# Reading the interface of a minibinder against a SnoaL-like domain protein

The starting design is a 75-residue minibinder that sets three helices against the strands, loops and one helical stretch of its target, a SnoaL-like domain protein from Pseudomonadota. All structures and binding outcomes here are computed, and none is measured in an experiment.

Target sequence: MTWQRTSINIRGANAMAETILQKRVLDYFRGVDQEDLALILTTLCQDCLFSVETHGIVLKGHQEISGMFQRLWSKHEWVRHDQFSFVENATNAEIATRFRVTNMLKTGQLVYKSNCNFFTLKDEKFHTVRVYMAGENTLNHADAD

Starting design: SDDEDRARRERLKRRLRRIARGETDEELEALAEFLEERAARNPGTPRAQLFAELAQVVRDFLREKRAARRQGRKL

Structure prediction before any mutation:
């Protein structure tokens, strides 16, 4: 018998492969965690609506969203997002994720949060970002101090 | 002041050691890599030195944890 068993290479059966939507979300959070504003802005539409739904805060466009991240970073030694779980509807260009937040304040206080974001996309960039966060809002307007 | 900076750095190290106790080996490796990447982003700055020190705390703890496990102890 000369026939050899065919190796099965089923890339689609590898559930660990990330989707385009997941990659865009991961790029966004990598930008947040690395304090890389340029990377964050590549993921956002120019007119992106950023809404902290649990706290009634709305930011519009790159300038306001950039200011919010700069304020976030000014209060923390680091921010870190991990343990992502995704639900997506590719037909509607929508993706939601729940994840762990582990932030170290400059005061030395450690903050854990369990958060969820809902993203909509237009032209492979985020058109809306809706944030549902546990506890106190860390994504405030300039007056949050 | 130098005293305030030292105290802050020690608080950060204490908090990080507490995090490390609750993490798996894979999570500790990922945490150390995150801190090392943060250190590499702005090399030569005091903040980069802080991140390098914090990364070393995590790597020291992971080394200690693995050594204890080889001897049948729990760290």
């Amino acid at each position: 018998m000369t026939w050899q068993r065919t190796s099965i290479n089923i890339r689609g059966a590898n559930a660990m492969a990330e989707t385009i939507l997941q990659k865009r979300v991961l790029d966004y959070f990598r930008g947040v965690d690395q304090e890389d504003l340029a990377l964050i802005l590549t993921t956002l539409c120019q007119d992106c609506l950023f809404s902290v739904e649990t706290h009634g805060i709305v930011l519009k466009g790159h300038q306001e969203i950039s200011g919010m991240f700069q304020r976030l970073w000014s209060k923390h030694e680091w921010v870190r997002h991990d343990q992502f779980s995704f639900v997506e509807n590719a037909t509607n260009a929508e993706i939601a994720t729940r994840f762990r937040v582990t932030n170290m304040l400059k005061t030395g206080q450690l903050v854990y949060k369990s958060n969820c974001n809902f993203f909509t996309l237009k032209d492979e960039k985020f058109h809306t970002v809706r944030v549902y966060m546990a506890g106190e809002n860390t994504l405030n307007h300039a007056d949050a101090d | 002041s130098d005293d305030e900076d030292r105290a802050r750095r020690e608080r950060l190290k204490r908090r990080l050691r507490r995090i490390a106790r609750g993490e798996t080996d894979e999570e500790l490796e990922a945490l150390a890599e995150f801190l090392e990447e943060r250190a590499a982003r702005n090399p030569g700055t005091p903040r980069a030195q802080l991140f390098a020190e914090l990364a070393q705390v995590v790597r020291d703890f992971l080394r200690e944890k693995r050594a204890a496990r080889r001897q049948g102890r729990k760290l």

Binder residues L16, F34, L35, F51 and L54 gather around target W78, while helix 1 also covers target M104 and L110. Salt bridges surround these nonpolar contacts, joining the binder to target R30, E35, D36, E77 and R100. Each trial changes the parent, meaning the best design so far, and is compared with it.

## 1. I19L

Suppose someone swaps in I19L. Is that an upgrade for binding?

Result: Yes, a predicted upgrade. In helix 1, isoleucine rests against target L110, whereas leucine reaches both L110 and Y112. The two side chains are the same size, so moving the branch farther from the backbone probably gives a better fit, although several other contacts also rearrange. I19L is carried forward.

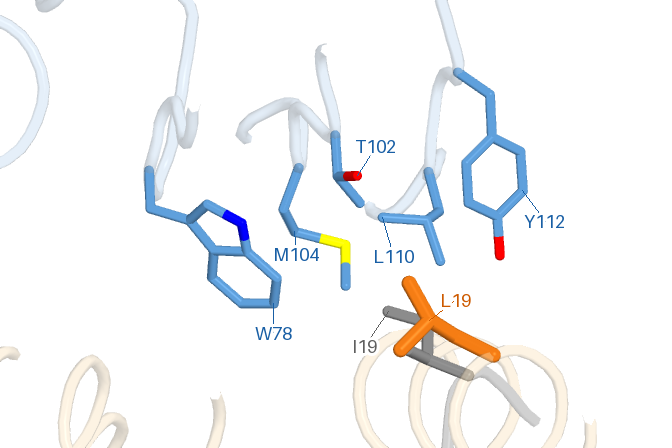
I19L, with the old side chain in gray, the new one in orange, and target W78, T102, M104, L110 and Y112 in blue. In every panel, a dashed line is a polar contact in that particular model; a bond that most other predictions lack is treated as absent in the text.

## 2. R8D

If the binder carries R8D, does its binding get stronger?

Result: No, it is predicted to weaken greatly. R8 in helix 1 forms a salt bridge with target E77, while aspartate finds no lasting partner. A short, negative side chain is likely a poor substitute for a long, positive one facing a glutamate. The parent keeps R8.

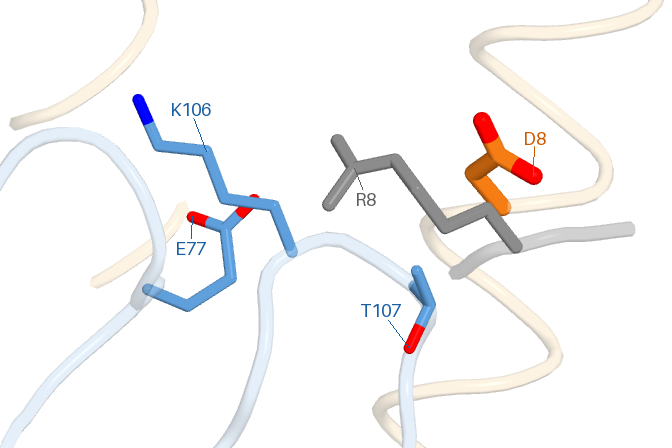
R8D beside target E77, K106 and T107.

## 3. E37Y

Should E37Y be considered a gain-of-binding variant?

Result: No, it loses predicted binding. E37 in helix 2 makes a salt bridge with target R30 and a hydrogen bond to target Q34. Tyrosine simply leans against Q34, which apparently does not repay the loss of the acidic group. The parent is unchanged.

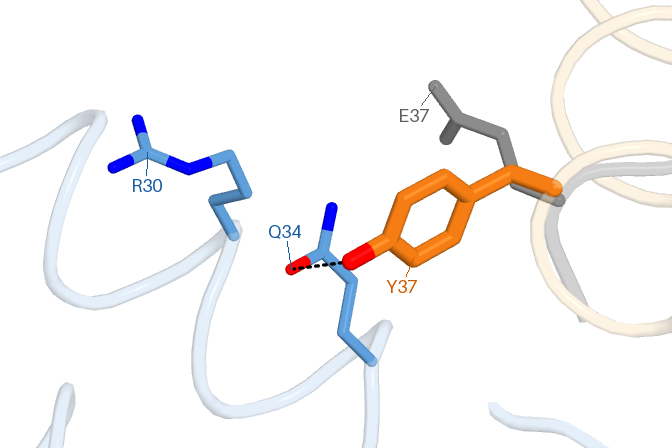
E37Y with target R30 and Q34.

## 4. R47S

Should we expect R47S to boost binding?

Result: No, expect a steep decline. From helix 3, R47 pairs with target E35 and E77 and donates a hydrogen bond to the E77 backbone. Serine, short and uncharged, keeps none of these contacts. This parent seems to rely heavily on them, and R47 stays.

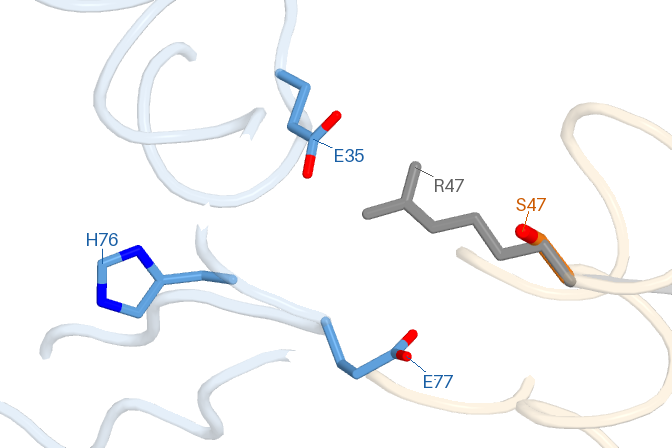
R47S near target E35, H76 and E77.

## 5. E23L

How does binding shift, if at all, with E23L?

Result: The prediction shifts downward. E23, in the loop after helix 1, forms a salt bridge with target R100, which leucine only grazes. Binder E27 picks up a bridge to R100, but binder E37 loses its polar links to target R30 and Q34. The replacement bridge appears insufficient, and the parent keeps E23.

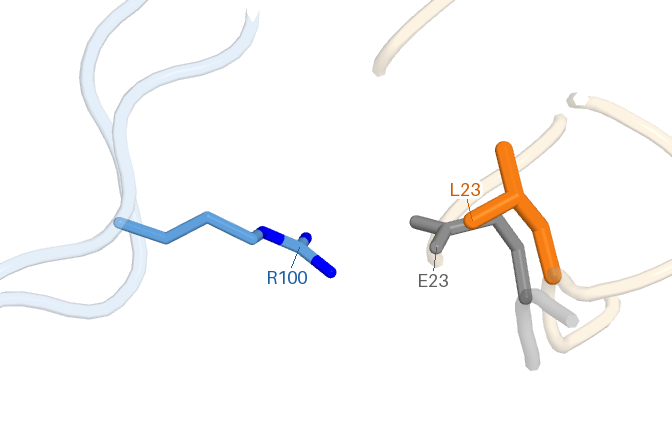
E23L beside target R100.

## 6. L35F

Suppose L35F is introduced into the binder. What happens to binding?

Result: It is predicted to improve. Both leucine and phenylalanine at this helix 2 position lie against target W78, and the larger, flat ring plausibly fits the tryptophan better. Other contacts move too: binder R15 meets target M104 and binder L50 meets target E77, while the bridge from binder E37 to target R30 is among those lost. L35F joins I19L in the parent.

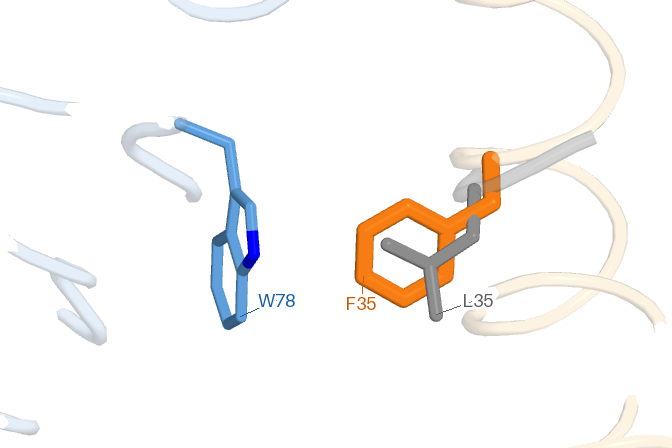
L35F with target W78.

## 7. P46S

Suppose someone swaps in P46S. Does that upgrade binding?

Result: No, the prediction is more of a wash. Neither proline nor serine at this helix 3 position holds a contact with the target. Serine allows the backbone more freedom, but that seems to matter little to the interface. The parent keeps P46.

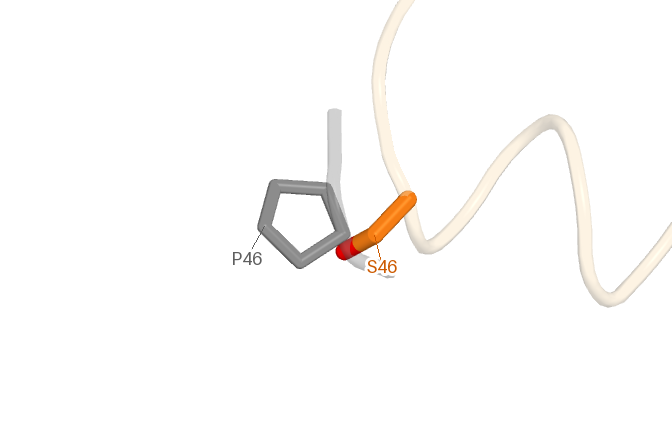
P46S, with no target residue close enough to be drawn.

## 8. E37Y

If the parent, now containing F35, carries E37Y, does binding get stronger?

Result: No, modelled binding weakens instead. In this parent, E37 only rests against target Q34, and tyrosine does the same. The losses appear elsewhere: binder R41 gives up its packing against target Q34 and its salt bridge to D36, and binder R47 loses its bridge to target E77. The bulky ring may unsettle the surrounding polar network. E37 stays.

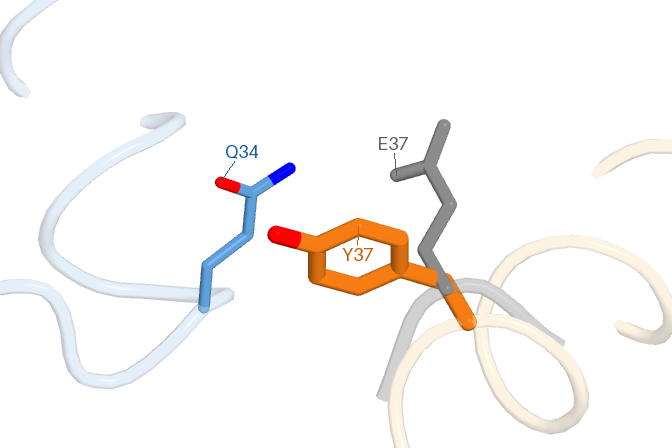
E37Y beside target Q34.

## 9. L31V

Does L31V count as a gain-of-binding variant?

Result: No, it is predicted to lose binding. L31 in helix 2 lies against target R80, whose long side chain offers a nonpolar stem as well as a charged tip. Valine is one carbon shorter and scarcely reaches it. Lost packing is the likely cost, perhaps compounded by valine's lower preference for helices. The parent keeps L31.

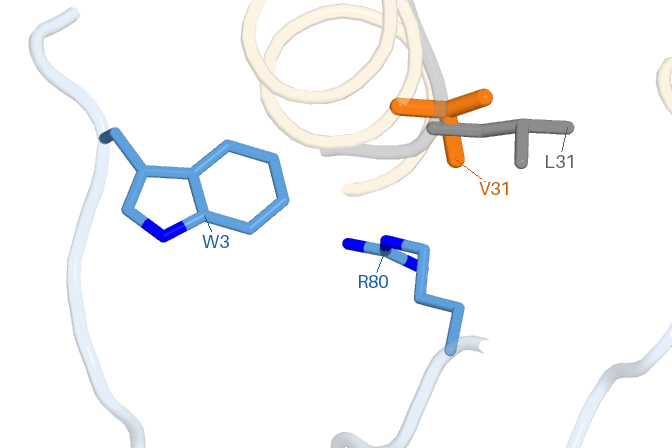
L31V with target W3 and R80.

## 10. F34E

Should we expect a boost in binding from F34E?

Result: No, expect a large decline. The F34 ring in helix 2 spans target D33, W78 and R80. Glutamate gains a salt bridge with R80, but it leaves W78 and brings a negative charge close to D33. Binder R38 also loses its bridge to target E35. One new ion pair apparently cannot offset the repulsion and the missing ring, and F34 stays.

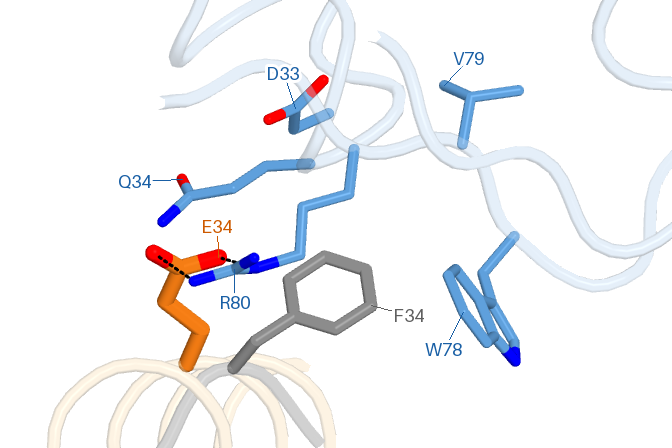
F34E among target D33, Q34, W78, V79 and R80.

## 11. R15A

Which way does binding shift, if at all, with R15A?

Result: Predicted binding shifts upward. R15 in helix 1 touches target M104 and hydrogen-bonds to the backbone of target G108, and alanine retains only the M104 contact. Meanwhile, binder R8 gains a hydrogen bond to the target K106 backbone, and binder E37 regains its bridge to target R30. A small, helix-favoring residue may let the binder settle more comfortably, though the local contacts alone do not explain the gain. R15A is carried forward with I19L and L35F.

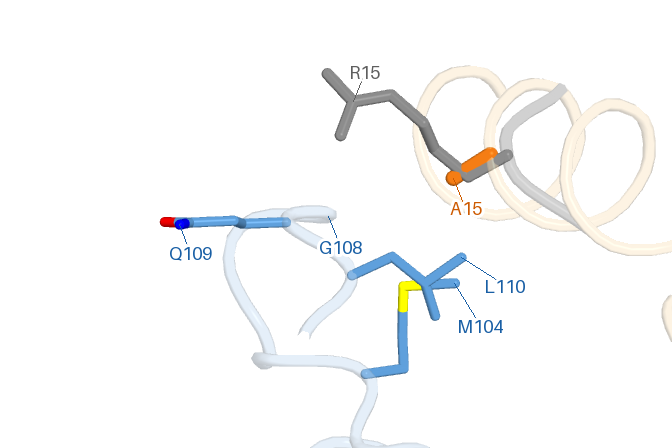
R15A near target M104, G108, Q109 and L110.

## 12. L31D

Suppose L31D is introduced. What happens to binding?

Result: It is predicted to weaken sharply. Aspartate trades leucine's packing against target R80 for a salt bridge with it, but also sits near the negative charge of target D82. Together with the valine result, this suggests that the position needs nonpolar reach more than an opposite charge. The parent is unchanged.

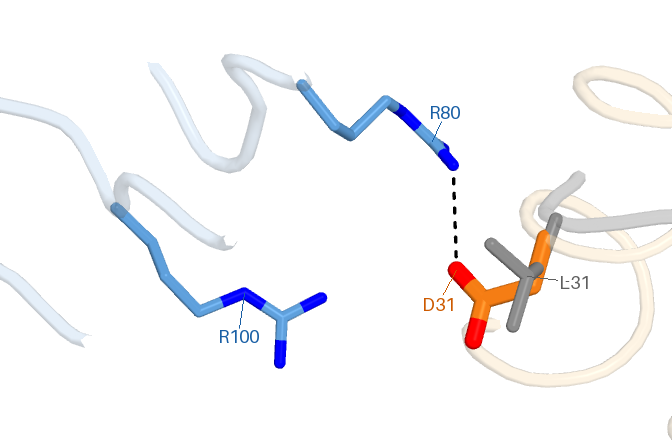
L31D with target R80 and R100.

## 13. F51Q

Suppose someone swaps in F51Q. Is binding upgraded?

Result: No, it is computed to be about even. F51 in helix 3 sits against target W78, whereas glutamine hydrogen-bonds to target E77. Binder R38 also gains a hydrogen bond to the E77 backbone. The new polar contacts may balance the lost packing. The parent keeps F51.

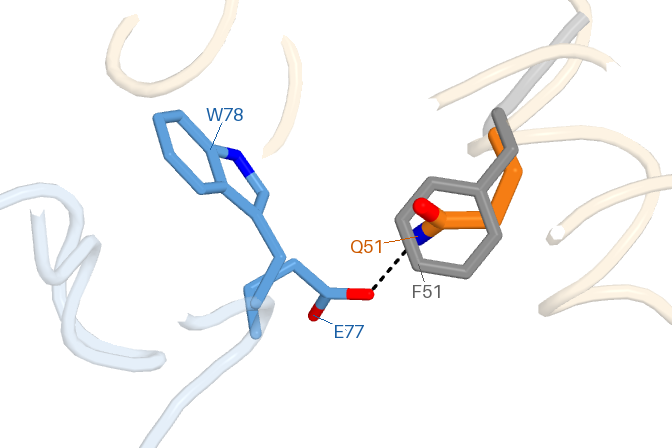
F51Q beside target E77 and W78.

## 14. F34Y

If the binder carries F34Y, does it bind more strongly?

Result: No, predicted binding stays about the same. Tyrosine preserves the ring's contacts with target D33, W78 and R80 and adds hydrogen bonds to the backbone of target D33 and V79. These may only repay the cost of taking the hydroxyl out of water. Set beside F34E, the result points to the ring as the useful feature. F34 stays.

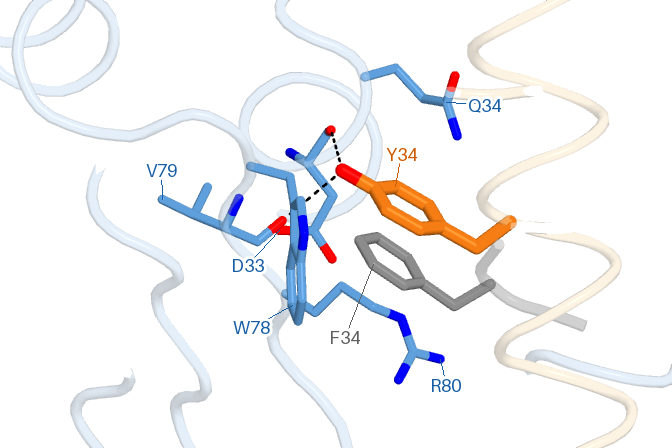
F34Y among target D33, Q34, W78, V79 and R80.

## 15. L12Y

Should L12Y be considered a gain-of-binding variant?

Result: No, the mutation is predicted to be neutral. L12 in helix 1 lies against target E77 and M104. Tyrosine keeps both contacts, extends to target K106 and G108, and hydrogen-bonds to E77 and the K106 backbone. However, binder R8 loses its own bond to that backbone, so the tyrosine may partly be taking over an existing role. The parent keeps L12.

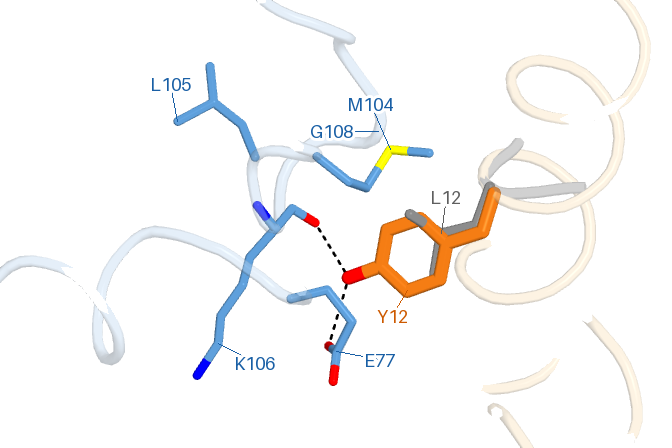
L12Y with target E77, M104, L105, K106 and G108.

## 16. E23I

Should we expect E23I to boost binding?

Result: No, expect a decline. E23 pairs with target R100 despite lying near the like charge of target D82. Isoleucine makes no persistent contact, and binder L19 slips off target L110. As with E23L, binder E27 forms a bridge to R100 without rescuing the design, which suggests that the loop's own salt bridge is worth the nearby repulsion. E23 stays.

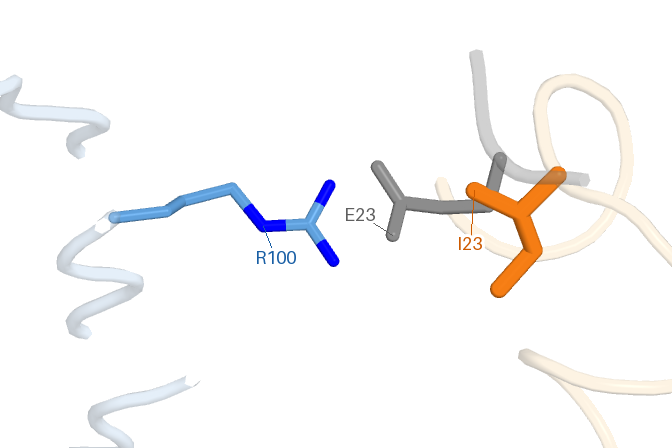
E23I beside target R100.

## 17. R47S

How does binding shift, if at all, with R47S in the parent that now includes L35F and R15A?

Result: The prediction hardly shifts. Serine again loses the salt bridges to target E35 and E77 and the hydrogen bond to the E77 backbone. Nothing replaces them, so the contacts do not explain the contrast with trial 4. The two intervening mutations may make the interface less dependent on R47, but neither can be singled out. The parent keeps R47.

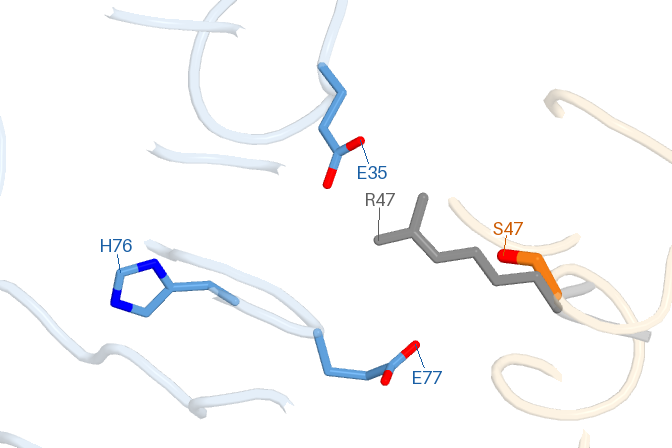
R47S with target E35, H76 and E77.

## The best design and what the target wants

The best design carries I19L, L35F and R15A. It is predicted to bind far better than the start, and its interface is modelled with confidence.

Final design: SDDEDRARRERLKRALRRLARGETDEELEALAEFFEERAARNPGTPRAQLFAELAQVVRDFLREKRAARRQGRKL

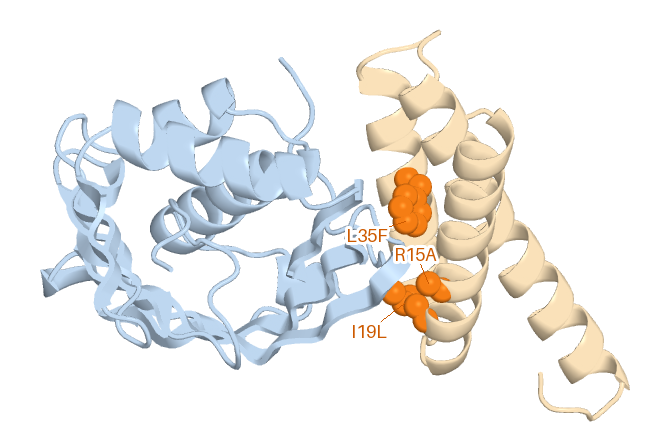
The whole final complex, with the target in pale blue, the binder in pale orange, and the side chains changed by R15A, I19L and L35F as orange spheres.

The predictions favor a well-fitted nonpolar center: aromatic rings at binder positions 34 and 35 against target W78, and leucine at 31 against target R80. Phenylalanine and tyrosine serve about equally at 34. Along helix 1, the preference is for leucine at 19 against target L110 and Y112, and for alanine over arginine at 15 beside target M104.

Around that center, the predictions favor complementary charges, with binder R8 facing target E77, binder E23 facing target R100, and binder E37 facing target R30. Binder R47, paired with target E35 and E77, is worth retaining, although its importance depends on the rest of the design. Binder positions 12, 46 and 51 each tolerate the one alternative tried.

The predictions disfavor an acid at binder position 8, nonpolar replacements at 23, tyrosine at 37 and a shorter side chain at 31. Acids at 31 and 34 fare especially poorly: each pairs with target R80, but each also gives up packing and approaches a target aspartate.